The target is a thioredoxin-like fold domain-containing protein from Comamonadaceae.

Target sequence: MISHARRAICAGLLLSAAFSAGAQTSPAALPVARALPDELAAALHRGQPLVVMVSLEGCPFCRIARQSHLLPMFRDGFPIVQVDMRSAQSVRDLEGRMTTHDALVQRWRVSIAPTLLFIGPSGREVAERMEGAYQPDFYGPYLEDRLEKARLSIRHSKGKVGSFSDR

Starting minibinder sequence: MSKSDLEKFNKKYKEEFKKLGVVNLVRTEDDGMYILYARKEDGSRIPVAYFYYREEDLENYKDYIFDTIKRLVR

The predicted pose of the binder on its target:
Amino acid sequence: MISHARRAICAGLLLSAAFSAGAQTSPAALPVARALPDELAAALHRGQPLVVMVSLEGCPFCRIARQSHLLPMFRDGFPIVQVDMRSAQSVRDLEGRMTTHDALVQRWRVSIAPTLLFIGPSGREVAERMEGAYQPDFYGPYLEDRLEKARLSIRHSKGKVGSFSDR
Amino acid sequence: MSKSDLEKFNKKYKEEFKKLGVVNLVRTEDDGMYILYARKEDGSRIPVAYFYYREEDLENYKDYIFDTIKRLVR
């Protein structure tokens, strides 16, 4: 009996409870991209790629990918922004120039919804895009594989990311 | 994608579609998007791609289209 209590204590449950004090407000949507250089810099500061979800209004595959995968990741703090196909909304591109979401989509040559881009240092794509329809059993694992490859690419491009002591 | 582009794609991959229970691909425009459907032998249609398309070649999406059909059309 006492060993069960010790095991529970040694499992670090107190640290996990302290860690989970940050249940943030649960946004119902991904943040819409507004200033990609700033959004990318924040992601890279954390050792992560910036995930750009290119979405099309009215697309059920976009809704499923967002609801089942991207929103939970965003709520957990992963740097994700949404860019909307056919939208005239203003945004600063990766070079700092003003443009629209639709112009970015065309410049990136994205034609299919949804598409995920994995942007790393110098605004370069650091993992293979994920294009198109929801794949229920494999979308999550494929996304994790892309994120792992992107993180490795970022480390090799920038030297030791730990020099900025960011997690 | 043009209507001609879709017809060429359908002709080229006719046998591969048949193995998957697909007669051909059909395209419709819905609310400003182009929706690509796989048409099954029973006449039903399953959406397989949502395009913002002005100049894209379907060959660029061949693997995606076939992977999607394999998942959604049984």
């Amino acid at each position: 009996m006492i060993s069960h209590a010790r095991r529970a204590i040694c499992a670090g449950l107190l640290l996990s409870a302290a860690f989970s004090a940050g249940a943030q407000t649960s946004p119902a949507a991904l943040p819409v991209a507004r200033a990609l250089p700033d959004e990318l810099a924040a992601a890279l500061h954390r050792g992560q790629p910036l995930v750009v979800m290119v979405s099309l209004e009215g697309c059920p595959f976009c809704r499923i990918a967002r609801q089942s995968h991207l929103l939970p990741m965003f709520r957990d703090g992963f740097p994700i922004v949404q860019v909307d196909m056919r939208s005239a909304q203003s945004v600063r591109d990766l070079e700092g120039r003003m443009t629209t979401h639709d112009a970015l989509v065309q410049r990136w040559r994205v034609s299919i919804a949804p598409t995920l881009l994995f942007i790393g240092p110098s605004g370069r794509e650091v993992a293979e895009r994920m294009e198109g329809a929801y794949q229920p059993d494999f979308y999550g694992p494929y996304l994790e594989d892309r994120l792992e490859k992107a993180r490795l690419s970022i480390r090799h491009s920038k030297g030791k990311v730990g020099s900025f002591s960011d997690r | 994608m043009s209507k001609s582009d879709l017809e060429k794609f359908n002709k080229k991959y006719k046998e591969e579609f048949k193995k998957l229970g697909v007669v051909n691909l059909v395209r419709t425009e819905d609310d400003g998007m182009y929706i690509l459907y796989a048409r099954k032998e029973d006449g039903s249609r399953i959406p397989v791609a949502y395009f913002y398309y002005r100049e894209e070649d379907l060959e660029n999406y061949k693997d995606y289209i076939f992977d999607t059909i394999k998942r959604l059309v049984r």

Every structure and binding effect described here is a computational prediction, not a measurement.

Q: The binder's loop residue Tyr53 rests on target Ser111, while Arg71, in helix 2, touches target Gln135 and hydrogen-bonds to the backbone of target Ala133. Do tryptophan in place of Tyr53 and lysine in place of Arg71 undermine what this parent does well?

A: No, predicted binding keeps pace, and the parent stays. Trp53 finds no lasting contact, but Lys71 forms a salt bridge with target Asp137, perhaps offsetting the losses.

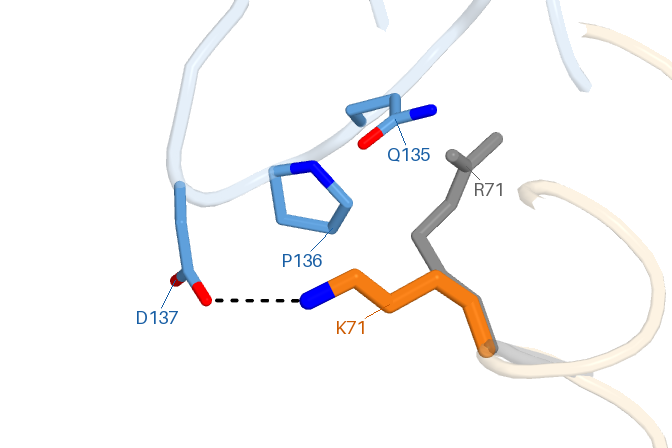
Lysine in place of Arg71 near target Gln135 and Asp137, with the old side chain overlaid in gray, the new one orange and target residues blue. The close-ups each come from a single predicted structure, whose polar contacts are dashed; the text follows the consensus of the predictions, so the two can differ.

Q: Binder Tyr61, in helix 2, lies against target Ile112. Does phenylalanine in its place, with isoleucine in place of Tyr53 beside target Ser111, disrupt association?

A: No, modelled association is unaffected, and neither edit is kept. Ile53 loses touch with the target, while Phe61 meets both Ser111 and Ile112. Tyr53's contact seems to contribute little.

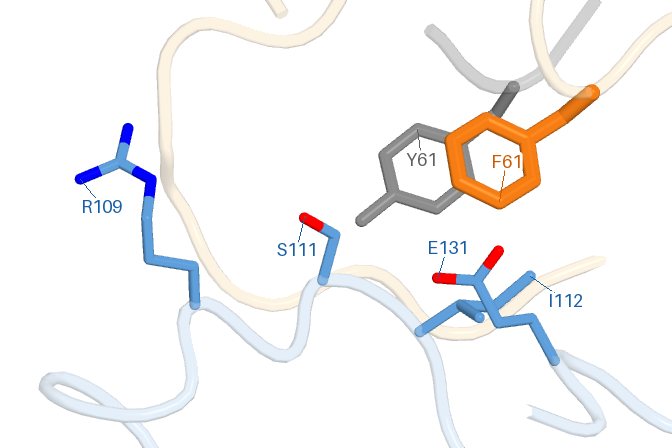
Phenylalanine in place of Tyr61, near target Ser111 and Ile112.

Q: Binder Tyr50, in strand 3, covers target Cys59, Pro60 and Phe61 and shares a backbone hydrogen bond with target Ala113. Tyr64, in helix 2, touches target Ile112, Gly132 and Ala133. With leucine in place of Tyr50 and glutamine in place of Tyr64, do we lose affinity?

A: Yes, predicted affinity falls. No reliable bound arrangement emerges. Losing broad aromatic surfaces may be the cause, though neither edit can be blamed alone.

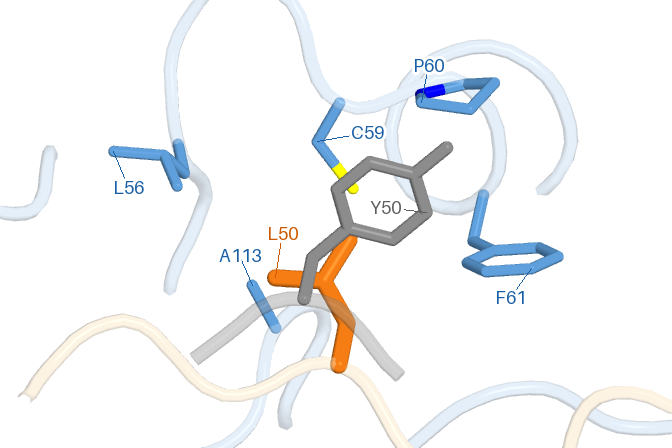
Leucine in place of Tyr50, near target Cys59, Pro60 and Phe61.

Q: Binder Met33, in strand 2, touches target Leu56, and Tyr53 touches target Ser111. Does valine in place of Met33, with arginine in place of Tyr53, improve binding?

A: Yes, a large predicted improvement, and this design becomes the parent. Val33 contacts target Leu56 and Arg86, and Arg53 forms a salt bridge with target Asp102. Binder Arg54 gains contact with Ser111, while binder Tyr52 lets go of target Gln106. Pairing opposite charges plausibly helps, as may valine's preference for strands.

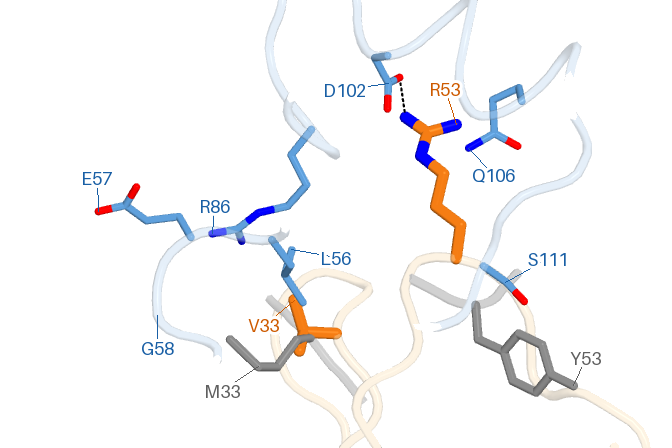
Valine in place of Met33 and arginine in place of Tyr53, near target Leu56, Arg86 and Asp102.

Q: Binder Arg53 pairs with target Asp102, and its loop neighbour Arg54 touches target Ser111 and the similarly charged Arg109. Claim: with lysine in place of both Arg53 and Arg54, the design binds about as well as the parent. True or false?

A: False; it is predicted to bind worse. Lys53 only grazes target Gln106, and Lys54 has no steady partner. The charge survives but the salt bridge does not, suggesting that arginine's reach and forked tip matter.

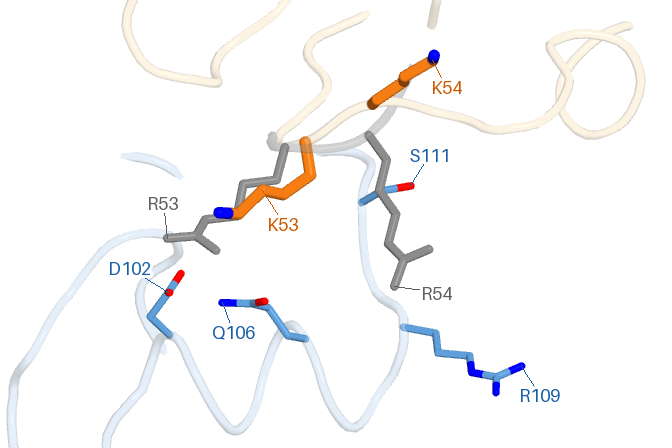
Lysines in place of Arg53 and Arg54, near target Asp102 and Arg109.

Q: In the binder's helix 2, Tyr64 spans target Ile112, Gly132 and Ala133, while Asp67 has no regular contact. Do valine in place of Tyr64 and serine in place of Asp67 undermine the parent?

A: No, they build on its predicted binding, and both carry forward. Val64 keeps only Gly132, and Ser67 brushes target Gln135. Binder Tyr61 takes over from binder Glu56 in hydrogen-bonding to target Ser111. Smaller side chains may let the helix settle more comfortably against this target loop.

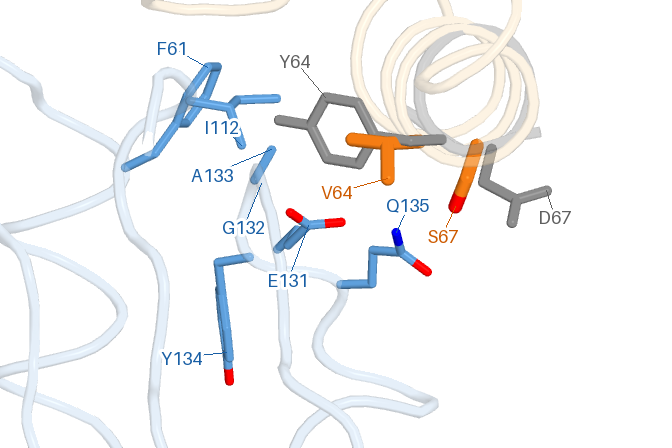
Valine in place of Tyr64 and serine in place of Asp67, near target Gly132 and Gln135.

Q: The binder's loop residue Asp31 forms a salt bridge with target Arg86, and Thr68, in helix 2, skims target Phe61 and Ala133. Do alanine in place of Asp31 and glycine in place of Thr68 disrupt association?

A: Yes, computed association is severely disrupted. Ala31 hardly reaches Arg86, and Gly68 holds no contact. The lost charge pair and glycine's tendency to loosen helices could both contribute.

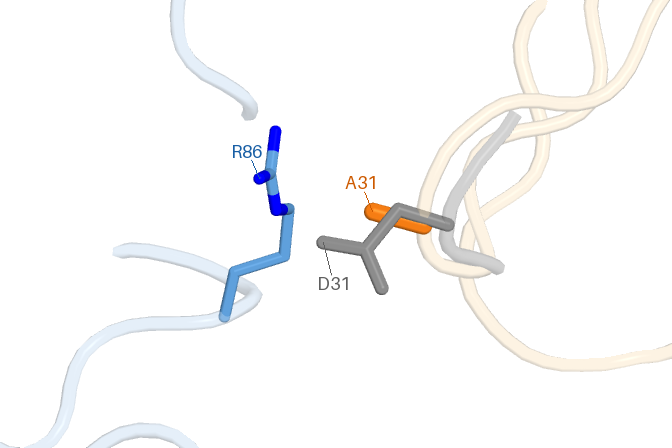
Alanine in place of Asp31, near target Arg86.

Q: On the binder's strand 3, Tyr50 covers target Leu56, Cys59, Pro60 and Phe61. Tyr52 lies on target Met85 and Arg86, its backbone bonded to that of target Ser111. With leucine in place of both tyrosines, do we lose affinity?

A: Yes, predicted affinity falls steeply, and the binder's placement becomes uncertain. Leucine is hydrophobic too, so at least one site probably needs something more, such as a flat ring.

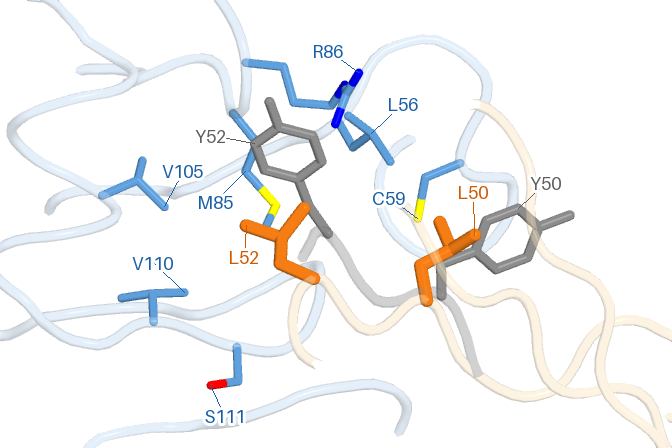
Leucines in place of Tyr50 and Tyr52, near target Leu56, Cys59 and Met85.

Q: In the binder's helix 2, Arg71 touches target Pro136 and Leu72 touches target Phe61. Do glutamate in place of Arg71 and lysine in place of Leu72, with serine in place of Tyr50 and glutamate in place of Tyr52, improve binding?

A: No, a large predicted regression, with no dependable complex to inspect. Polar and charged side chains probably suit the mostly nonpolar patches under the tyrosines and leucine poorly.

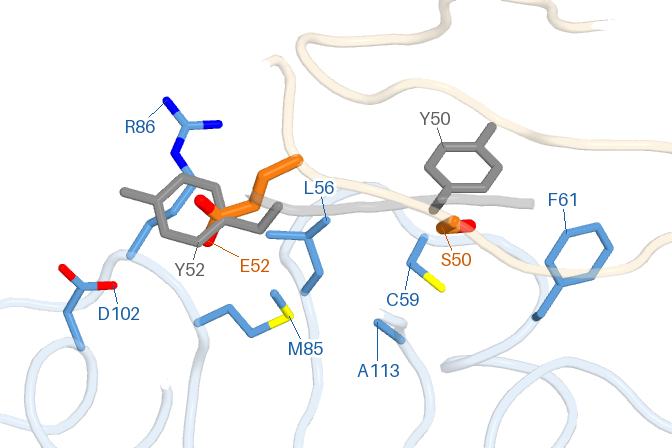
Serine in place of Tyr50 and glutamate in place of Tyr52, near target Phe61 and Met85.

Q: Binder Asp31 and Arg53 pair with target Arg86 and Asp102, Tyr50 covers the patch around target Pro60, and loop residue Glu56 grazes target Arg109. Claim: leucine in place of Asp31, alanine in place of Tyr50, lysine in place of Arg53 and aspartate in place of Glu56 leave binding about equal. True or false?

A: False; modelled binding is far worse. The binder cannot be placed with confidence. Removing a central ring while altering both salt bridges likely costs too much.

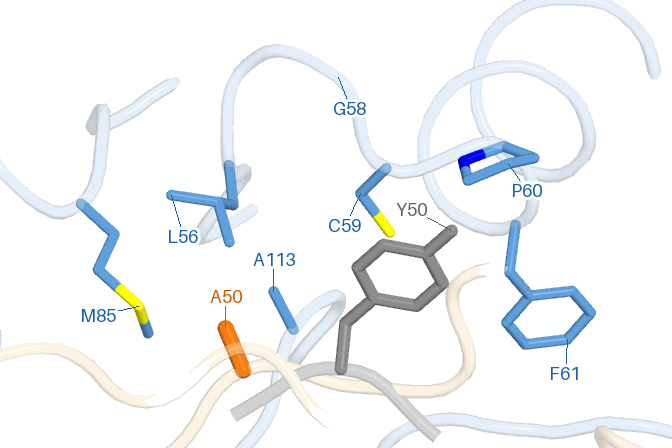
Alanine in place of Tyr50, near target Cys59, Pro60 and Phe61.

Q: Binder Phe51, in strand 3, touches target Ser111 and Ile112, and Arg71 touches target Pro136. Do glutamate in place of Phe51 and tyrosine in place of Arg71 undermine the parent?

A: No, predicted binding keeps pace, and the parent stays. Tyr71 lies on target Gln135 and Pro136. Target Arg86 gains backbone hydrogen bonds involving binder Gly32, Glu51 and Tyr52, which may compensate as Asp31's salt bridge and Val33's contacts disappear.

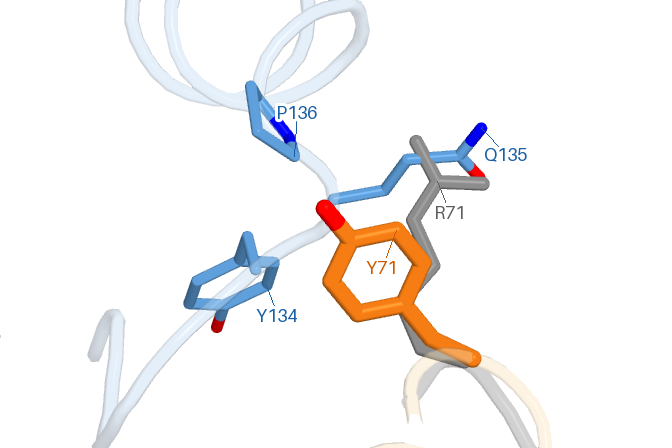
Tyrosine in place of Arg71, old and new overlaid, near target Gln135 and Pro136.

Q: Binder Arg54 grazes target Ser111. In helix 2, Arg71 touches target Pro136, while Asn60 and Ile69 lack steady contacts. Does serine in place of both Arg54 and Arg71, with lysine in place of Asn60 and valine in place of Ile69, disrupt association?

A: No, predicted association is promoted, making this the new parent. Ser71 rests on target Gln135, whose backbone now hydrogen-bonds to binder Ser67. Lys60 brushes target Arg109 and Glu131, Ser54 still grazes Ser111, and Val69 stays clear. The added hydrogen bond may help, but no edit is isolated.

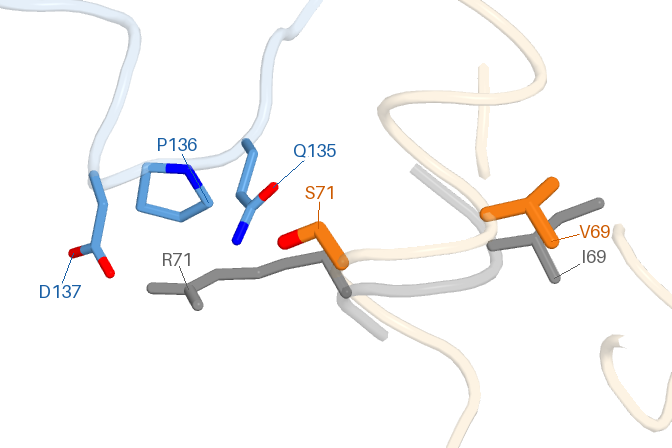
Serine in place of Arg71 and valine in place of Ile69, with target Gln135 and Pro136.

Q: Binder Phe51 touches target Ile112, Tyr52 touches target Met85 and Arg86, and Arg53 and Glu56 pair with target Asp102 and Arg109. With isoleucine in place of Phe51, phenylalanine in place of Tyr52, leucine in place of Arg53 and lysine in place of Glu56, do we lose affinity?

A: Yes, computed affinity falls sharply. Phe52 preserves the tyrosine's contacts, but Ile51 merely skims target Ser111, and Leu53 and Lys56 find no partners. The two lost salt bridges are likely contributors.

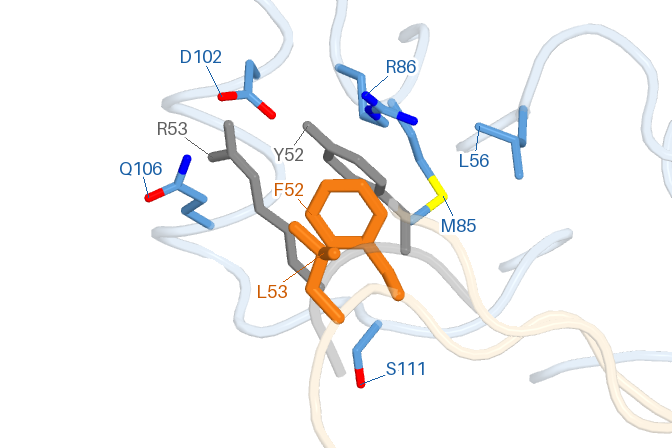
Phenylalanine in place of Tyr52 and leucine in place of Arg53, near target Met85 and Asp102.

Q: Binder Pro47 and Val48, in strand 3, graze target Phe61, Leu72 rests on it, and Arg53 pairs with target Asp102. Do valine in place of Pro47, tryptophan in place of Val48, tyrosine in place of Arg53 and phenylalanine in place of Leu72 improve binding?

A: No, a large regression is predicted. Without a trustworthy structure, crowding around Phe61 and loss of the charge pair remain guesses.

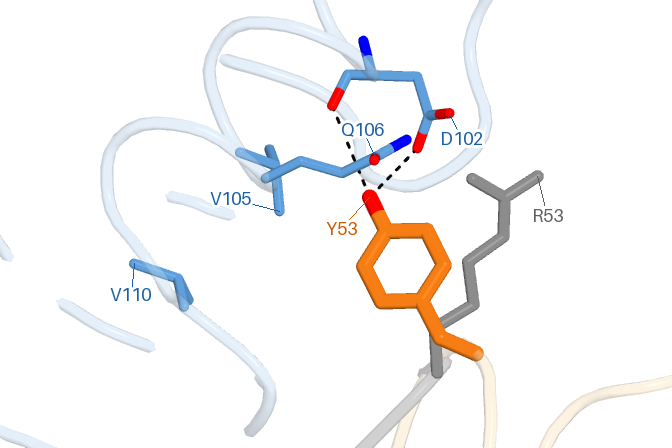
Tyrosine in place of Arg53, near target Asp102 and Gln106.

Q: Binder Val33 touches target Leu56 and Arg86, Val64 touches target Gly132 and Tyr134, and Ser67 and Ser71 engage target Gln135. Claim: methionine in place of Val33, tyrosine in place of Val64, aspartate in place of Ser67 and arginine in place of Ser71 leave binding about equal. True or false?

A: False; predicted binding is far worse. Met33 misses Arg86, and Asp67 lacks serine's hydrogen bond, although Arg71 touches Gln135 and Tyr64 regains its original contacts. These reversions leave Arg53 intact, so the smaller residues apparently matter as a group.

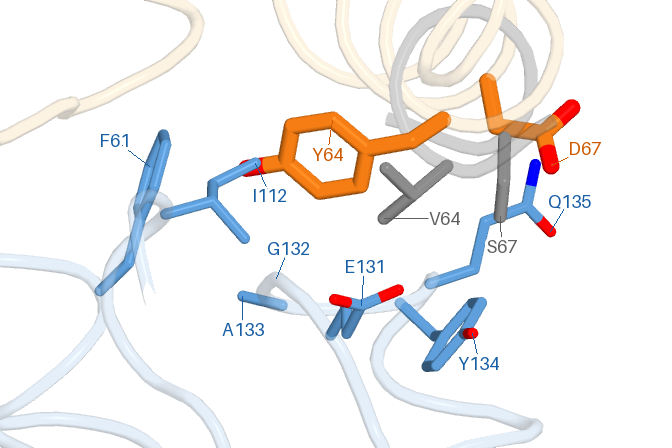
Tyrosine in place of Val64 and aspartate in place of Ser67, near target Gly132 and Gln135.

Q: Binder Tyr61 hydrogen-bonds to target Ser111 and leans on target Ile112, while Asn24, in strand 1, has no lasting contact. Do glutamate in place of Asn24 and asparagine in place of Tyr61 undermine the parent?

A: Yes, they undermine its predicted binding. Glu24 stays clear of the target, and Asn61 scarcely reaches Ile112. Asparagine is probably too short to replace the ring's packing or its hydrogen bond.

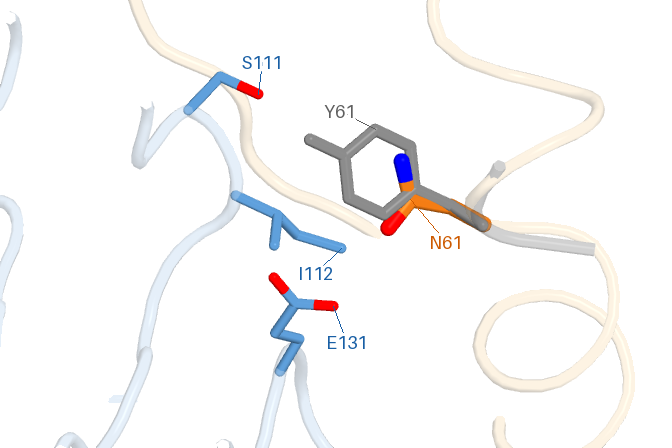
Asparagine in place of Tyr61, near target Ser111 and Ile112.

Q: Neither binder Glu15, in helix 1, nor Phe66, in helix 2, steadily touches the target. Do aspartate in place of Glu15 and leucine in place of Phe66 disrupt association?

A: No, modelled association is unaffected, and the parent stays. Both remain off the interface. Binder Ser67 loses its hydrogen bond to target Gln135, suggesting that bond is dispensable.

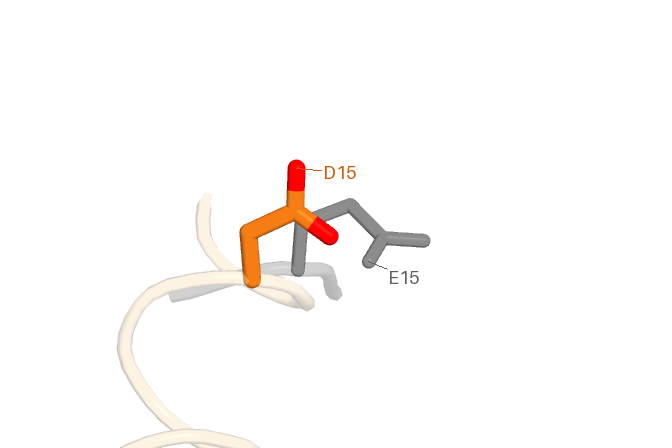
Aspartate in place of Glu15, with no target residue close enough to draw.

Q: Binder Asp5, in helix 1, and loop residue Glu55 have no regular target contacts. With isoleucine in place of each, do we lose affinity?

A: No, predicted affinity is kept, though the edits are not adopted. Neither isoleucine engages the target, which probably explains the tolerance. Binder Phe51 and Tyr61 pick up contacts with target Ser111 and Glu131, respectively, without evident benefit.

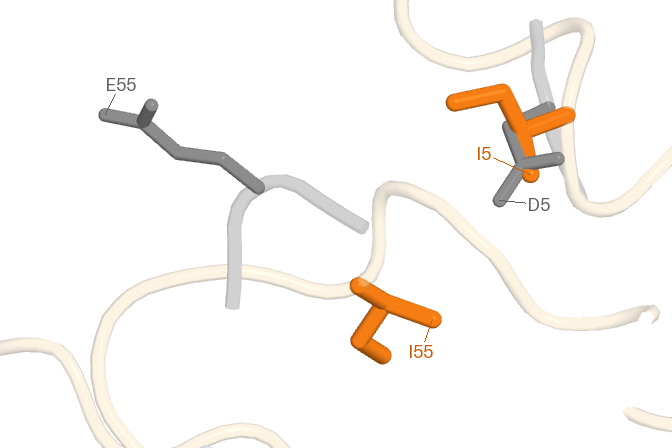
Isoleucines in place of Asp5 and Glu55, with no target residue close enough to draw.

The best design carries Val33, Arg53, Ser54, Lys60, Val64, Ser67, Val69 and Ser71, and is predicted to bind far better than the start.

Final sequence: MSKSDLEKFNKKYKEEFKKLGVVNLVRTEDDGVYILYARKEDGSRIPVAYFYRSEEDLEKYKDVIFSTVKSLVR

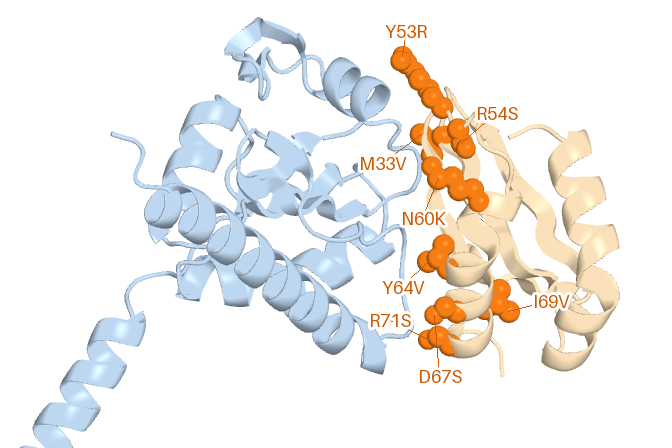
The final complex, with the target pale blue, the binder pale orange and changed side chains as orange spheres.

The predictions favor a binder strand that hydrogen-bonds to the backbone of target Ser111 and Ala113 and presents two rings: Tyr50 over target Leu56, Cys59, Pro60 and Phe61, and Tyr52 over target Met85 and Arg86. Around it they favor complementary charges, especially Arg53 facing target Asp102. Binder Glu56 pairs with target Arg109 and binder Asp31 with target Arg86, though the latter pair appears replaceable.

They also favor compact residues at binder positions 33, 64, 67 and 71, taken together, and an aromatic ring at 61 against target Ile112, with Thr68 and Leu72 retained against target Phe61. On the evidence of combined edits, the things to avoid are removing the ring at binder position 50 or 61, giving up Arg53 even for lysine, putting glycine at 68, and adding bulk around target Phe61.